# Minibinder design against a putative molybdopterin-dependent oxidoreductase

Target sequence: MTSLLVLSLCFGLAPTTASASAPAAAKVESLPFDPSAWKDLAQVELRVTESGKPVTYTGVPLAIVLKGQLEGKPAMAALRSLSDQVILVTAADGYRTAVSAAAVGMDPKGERYLLALKREGQPLGDQQGPVRLIVTGDPMHVRWVRMVSSLALVKIDLGN

Starting binder sequence: SSYTKEEVVDIILFQIGMEGAYAKLEEVAAEKLSKKEKKERLKEILEDVKEAGEYINNEGTISMIVYDISDYSGLSEKEVEKAVRKALS

This is the structural model for those sequences.
Amino acid sequence: MTSLLVLSLCFGLAPTTASASAPAAAKVESLPFDPSAWKDLAQVELRVTESGKPVTYTGVPLAIVLKGQLEGKPAMAALRSLSDQVILVTAADGYRTAVSAAAVGMDPKGERYLLALKREGQPLGDQQGPVRLIVTGDPMHVRWVRMVSSLALVKIDLGN
Amino acid sequence: SSYTKEEVVDIILFQIGMEGAYAKLEEVAAEKLSKKEKKERLKEILEDVKEAGEYINNEGTISMIVYDISDYSGLSEKEVEKAVRKALS
């Protein structure tokens, strides 16, 4: 077999087809995810009920990841700009949940949405950590995502 | 990666479908049930899990469900995982 035949097969591929630009899909923006930096911030303690027992989680407000969206704007204008957006919270094993970006933005003290780094004063174990999302007052603990690995802001681009 | 409205809707519908399962789990956590009684309640919980699994059924979802059922019920994760995987198969 000659090297020319091999090169001919490679070069025989159809030219790259130009495709017309389709309407844009939902716009996805990565949010800051830096648990090591969060350890240096003021910590918030949340007392919650887990499996019928009081438990204290310690961490930072989820709202800190929206700093770029909220900073330098009047509070109501910033929150209105988030009204059509969700935060997708993704775990290392691929589990995901969605929370309202505006609701998170209205929670700067982390009273409802906490990126927990500790449980009962101890770093989270391997099956929960390094970060767990805690959602207070939520009868559905299904949004208490363990092993959080990324955060994304999703805005659907209408293609205008 | 990009997300569509359908993907976000599936995440939300899965969470809604799990509401019945969590309500039953809270009852199990509040009651003094034998292991046999917990396994009977698990069957009811798994009907809700099966329905929610119509929207999302992947390894991350299975891991989350198994963890929470085991934590609320006190049944072992190994036993719970076997039952959950059977319900979702």

All structures and changes in binding described here were predicted by computation, not measured.

## Helix 3 and the N-terminus

The first design carried T61→V in binder helix 3, where the threonine only grazed target Y95. The predicted effect was neutral, and the starting sequence remained the working design. Valine made the same faint contact, suggesting that the hydroxyl contributed little.

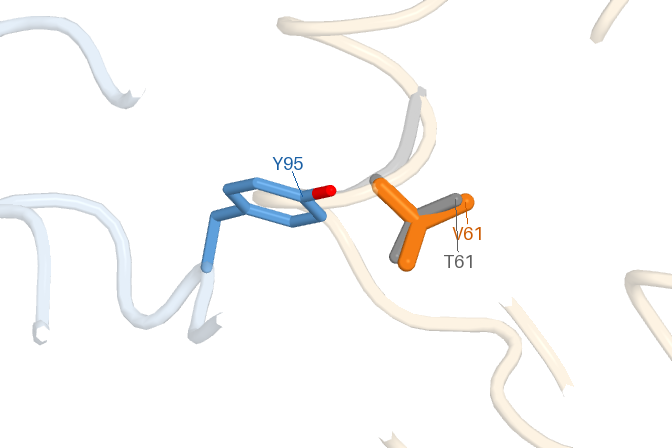
T61→V beside target Y95, with the old side chain in gray, the new one in orange and the target in blue. Dashes in these pictures mark polar contacts in a single prediction; the text goes by what most predictions agree on, which may be fewer bonds.

M64→I replaced a helix 3 methionine that rested against target Y95 and V142. It was predicted to destabilize the complex and was dropped. The binder could not be placed reliably, so its new contacts were unknown. A shorter, β-branched side chain may have fitted this site poorly.

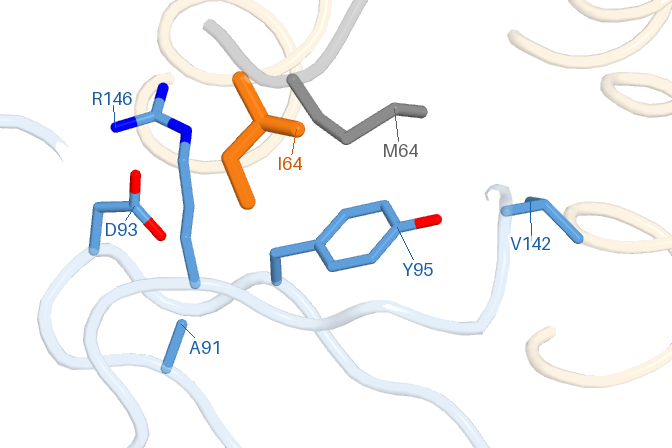
M64→I with target D93, Y95, V142 and R146.

One turn along, Y67→D replaced a tyrosine that hydrogen-bonded to target Q128 and lay against both Q128 and R146. The predicted effect was negative, so tyrosine stayed. No dependable binding geometry emerged. Although opposite in charge to the target arginine, aspartate was perhaps too short to replace the ring's packing.

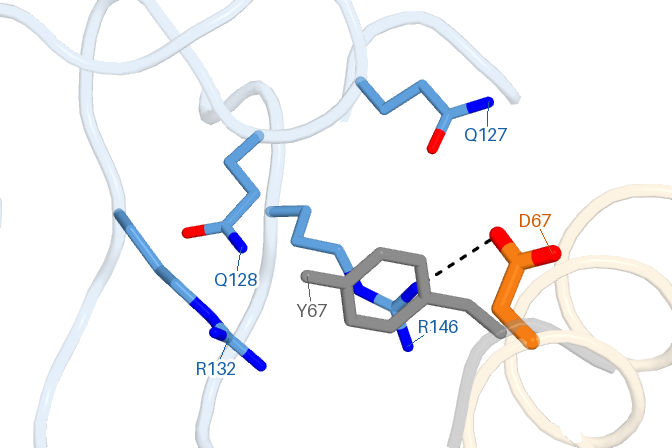
Y67→D with target Q127, Q128, R132 and R146.

At the binder's N-terminus, S1→V changed a serine that brushed target V28. Predicted stability was essentially unchanged, and the mutation was not kept. Valine also barely reached V28, probably leaving its added hydrophobic surface unused.

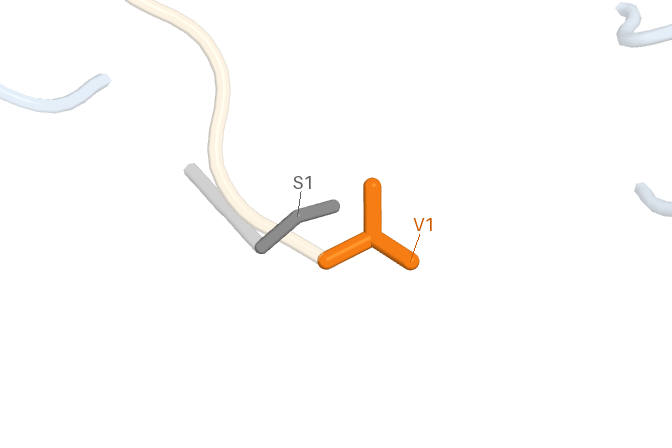
S1→V, with no target residue near enough to be shown.

G60→N added a side chain to a helix 3 glycine whose backbone hydrogen-bonded to the backbone of target D93. This mutation was predicted to destabilize the complex and was discarded. The binder's placement became uncertain; one possibility is that such a close backbone approach left no room for asparagine.

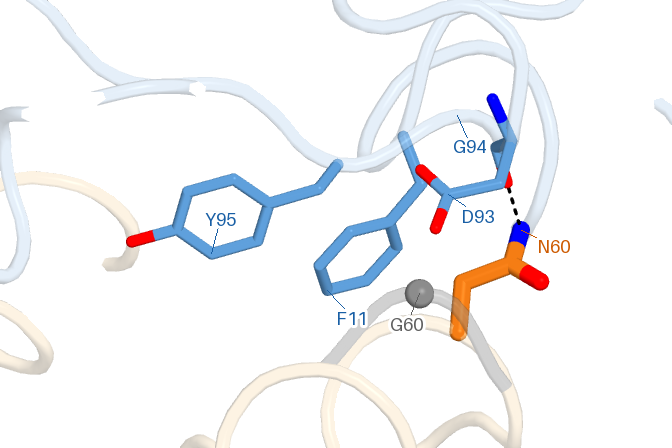
G60→N near target D93, G94 and Y95.

Y67→R put a long, positively charged side chain in place of the tyrosine contacting target Q128 and R146. The predicted effect was neutral, leaving the working design as it was. Arginine packed against target R146 despite their like charges. Binder D68 and D71 gained salt bridges to R146, and binder N58 bonded to the backbone of target G94, while binder S63 lost its hydrogen bonds to target D93 and R146. Gains and losses plausibly cancelled.

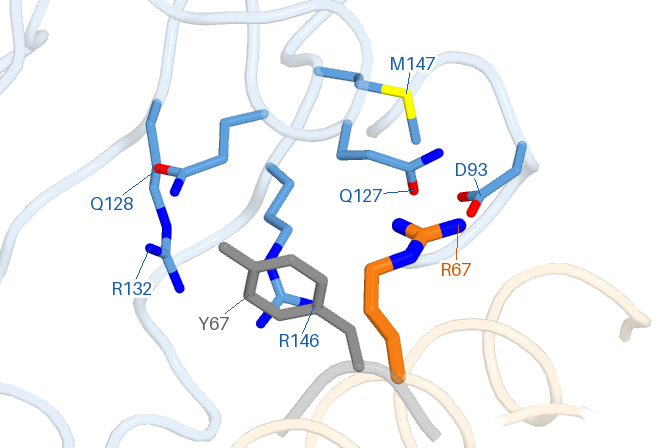
Y67→R with target D93, Q128, R132 and R146.

Y67→F removed only the hydroxyl from the same tyrosine, the hydrogen-bond partner of target Q128. It was predicted neither to stabilize nor to destabilize the complex, and was not adopted. The ring lay against target Q127 and R146. Binder S63 again lost its hydrogen bonds, while binder Q15 gained one to target R143. The hydroxyl appeared dispensable.

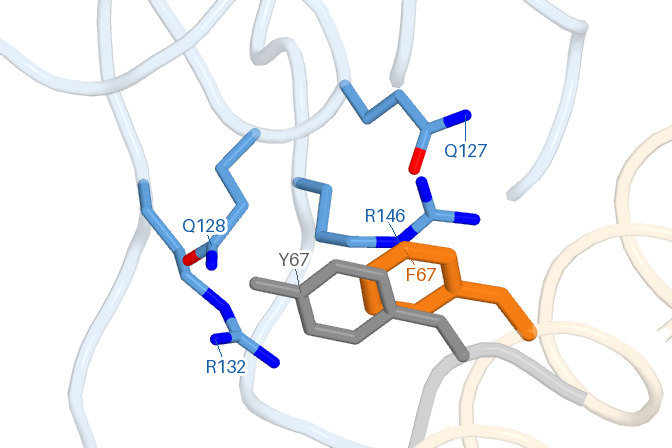
Y67→F with target Q127, Q128 and R146.

M64→H exchanged the methionine lying against target Y95 and V142 for a polar ring. The predicted effect was strongly positive, and this became the working design. Histidine hydrogen-bonded to target D93, packed against D93, Y95 and R146, and made a backbone hydrogen bond with R146. The binder shifted: its I11 reached target L88, its E19 formed a salt bridge with target R143, and its E26 bonded to the backbone of target S51, while its S63 lost the bonds to target D93 and R146. Unlike methionine or isoleucine, histidine could both pack and donate a side-chain hydrogen bond, which probably favored the new arrangement.

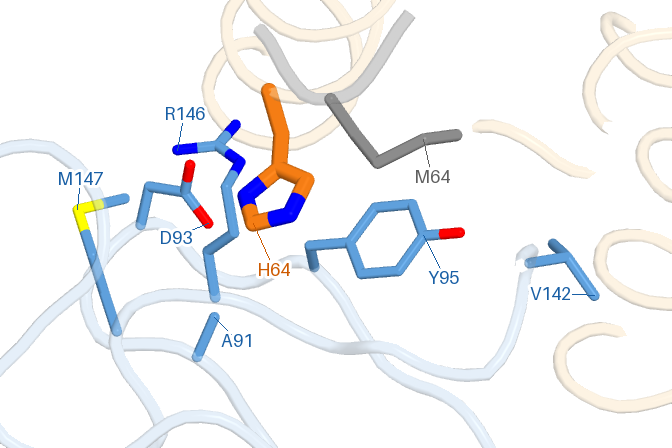
M64→H with target D93, Y95, V142 and R146.

In the N-terminal loop, S2→Q lengthened a residue in marginal contact with target V28. The complex was predicted to be about as stable as before, so serine was retained. Glutamine likewise only skimmed V28, suggesting a peripheral position. Binder S1 gained a hydrogen bond to the backbone of target A26, and binder Q15 lost its packing against target R143.

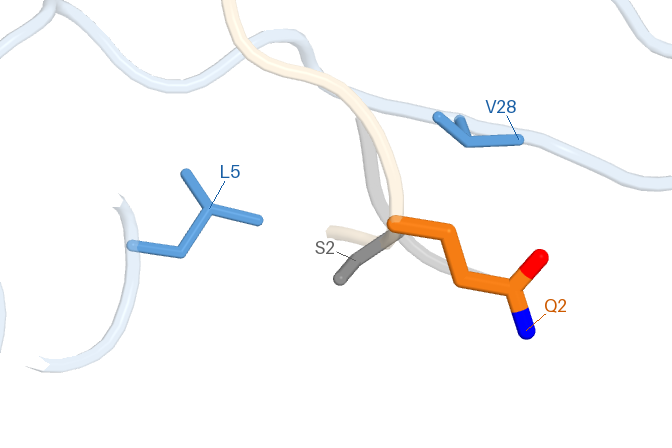
S2→Q near target L5 and V28.

## The faces of helices 1 and 3

Y22→I replaced a helix 1 tyrosine that sat against target H141 and V142. It was predicted to destabilize the complex severely and was rejected. Isoleucine still touched both residues and also target M140, but the salt bridge from binder E19 to target R143 disappeared. The broad ring may have held helix 1 in a position that the smaller, branched side chain could not maintain.

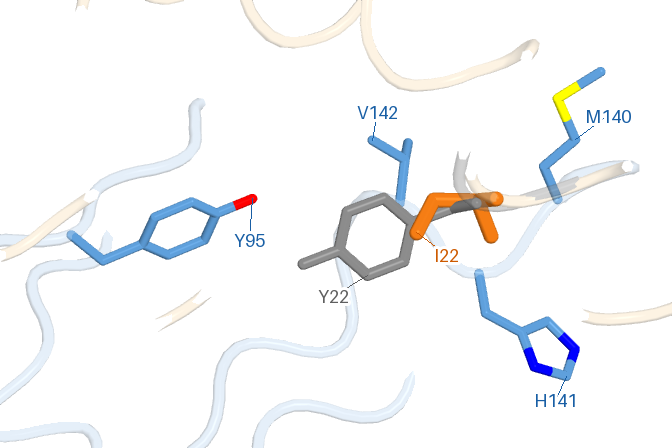
Y22→I with target M140, H141 and V142.

Also in helix 1, I11→M altered an isoleucine nestled against target strand residues L88, R96 and T97. The predicted effect was negative, and isoleucine stayed. Methionine kept the L88 and R96 contacts but lost T97. New hydrogen bonds from binder Y3 to target R96 and binder Y72 to target H141 apparently did not make up for the poorer fit.

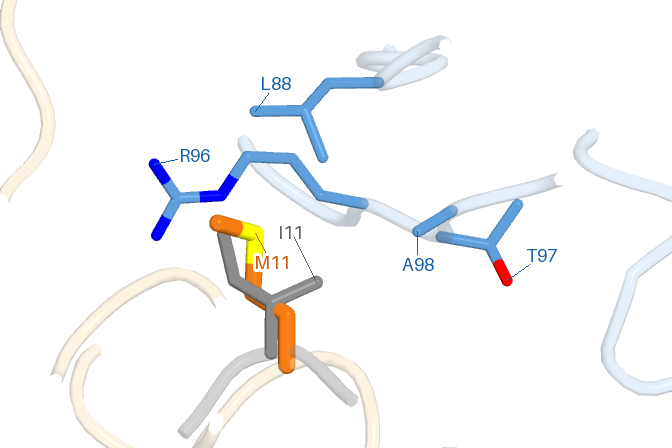
I11→M with target L88, R96, T97 and A98.

A29→E introduced a charge where a helix 1 alanine touched target S51. The mutation was predicted to destabilize the complex and was set aside. Glutamate packed against S51 and hydrogen-bonded to it, and binder Y72 bonded to target H141, but binder E19 lost its salt bridge to target R143. That loss, or the cost of partly burying a charge, may have outweighed the gains.

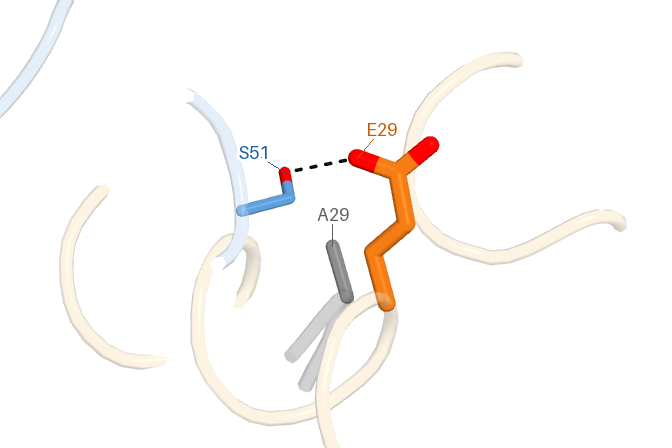
A29→E beside target S51.

In helix 3, Y67→Q replaced a ring that now lay against target Q127 and R146. Its predicted effect was negative, so the working design kept tyrosine. Glutamine made only glancing contacts, although salt bridges formed from binder D68 to target R132 and binder D71 to target R146. Binder H64 rearranged its hydrogen bonding with R146, and binder Q15 lost its packing against target R143. Glutamine probably covered R146 less well than tyrosine, phenylalanine or arginine had.

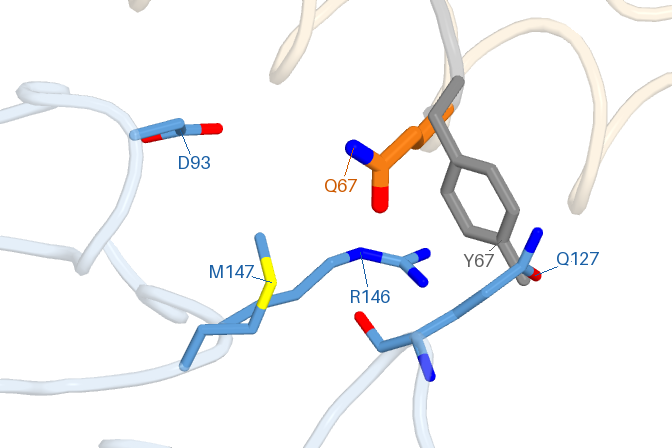
Y67→Q with target D93, Q127, R146 and M147.

## The start of helix 1 and the adjoining loop

K5→M changed a helix 1 lysine that, in the working design, lightly touched target A24, A26, D157 and L158. It was predicted to stabilize the complex and was carried forward. Methionine settled against target A26 and I156, while binder V8 lost its contact with I156. An uncharged, flexible side chain likely suited this nonpolar patch better.

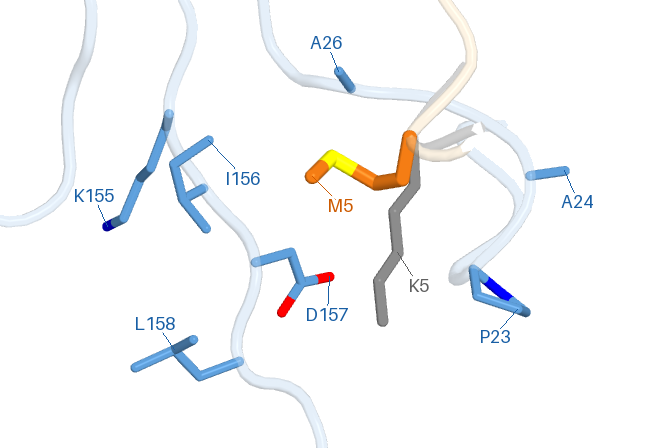
K5→M with target A24, A26, I156, D157 and L158.

Y3→L replaced a loop tyrosine that packed against target V28, L88 and R96 and shared a backbone hydrogen bond with target A26. The predicted effect was positive, and the mutation joined the working design. Leucine kept the backbone bond and packed against target A26 and V28. Elsewhere, binder Q15 and I65 lost their packing against target R143 and Y95, respectively. Leucine may have fitted more snugly, but the contacts alone did not explain the gain.

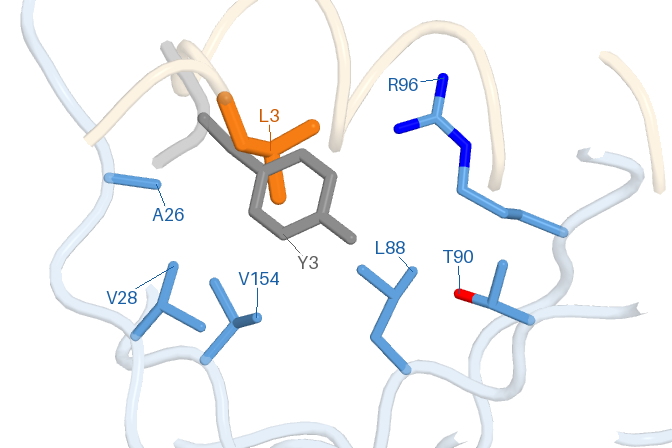
Y3→L with target A26, V28, L88 and R96.

## The whole interface

The best design combined Y3→L/K5→M/M64→H and was predicted to form a far more stable complex than the starting binder.

Final binder sequence: SSLTMEEVVDIILFQIGMEGAYAKLEEVAAEKLSKKEKKERLKEILEDVKEAGEYINNEGTISHIVYDISDYSGLSEKEVEKAVRKALS

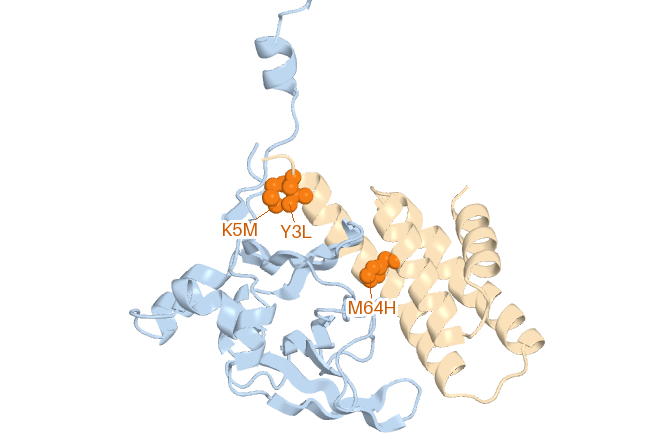
The final complex, with the target in pale blue, the binder in pale orange and the mutated side chains as orange spheres.

The predictions favored a ring able to both pack and hydrogen-bond at binder position 64, where histidine met target D93, Y95 and R146. They also favored aliphatic side chains at binder positions 3 and 5, facing target A26, V28 and I156. Along helix 1, they preferred isoleucine at 11 against the target strands, tyrosine at 22 against target H141 and V142, and a small residue at 29, with the salt bridge from binder E19 to target R143 intact. Binder position 67 suited a large side chain covering target R146, though phenylalanine and arginine were tested only before M64→H.

Mutations at binder positions 1, 2 and 61 made little predicted difference. The changes to avoid, by these predictions, were isoleucine at 22 above all, followed by methionine at 11, glutamate at 29, asparagine at 60, isoleucine at 64, and aspartate or glutamine at 67.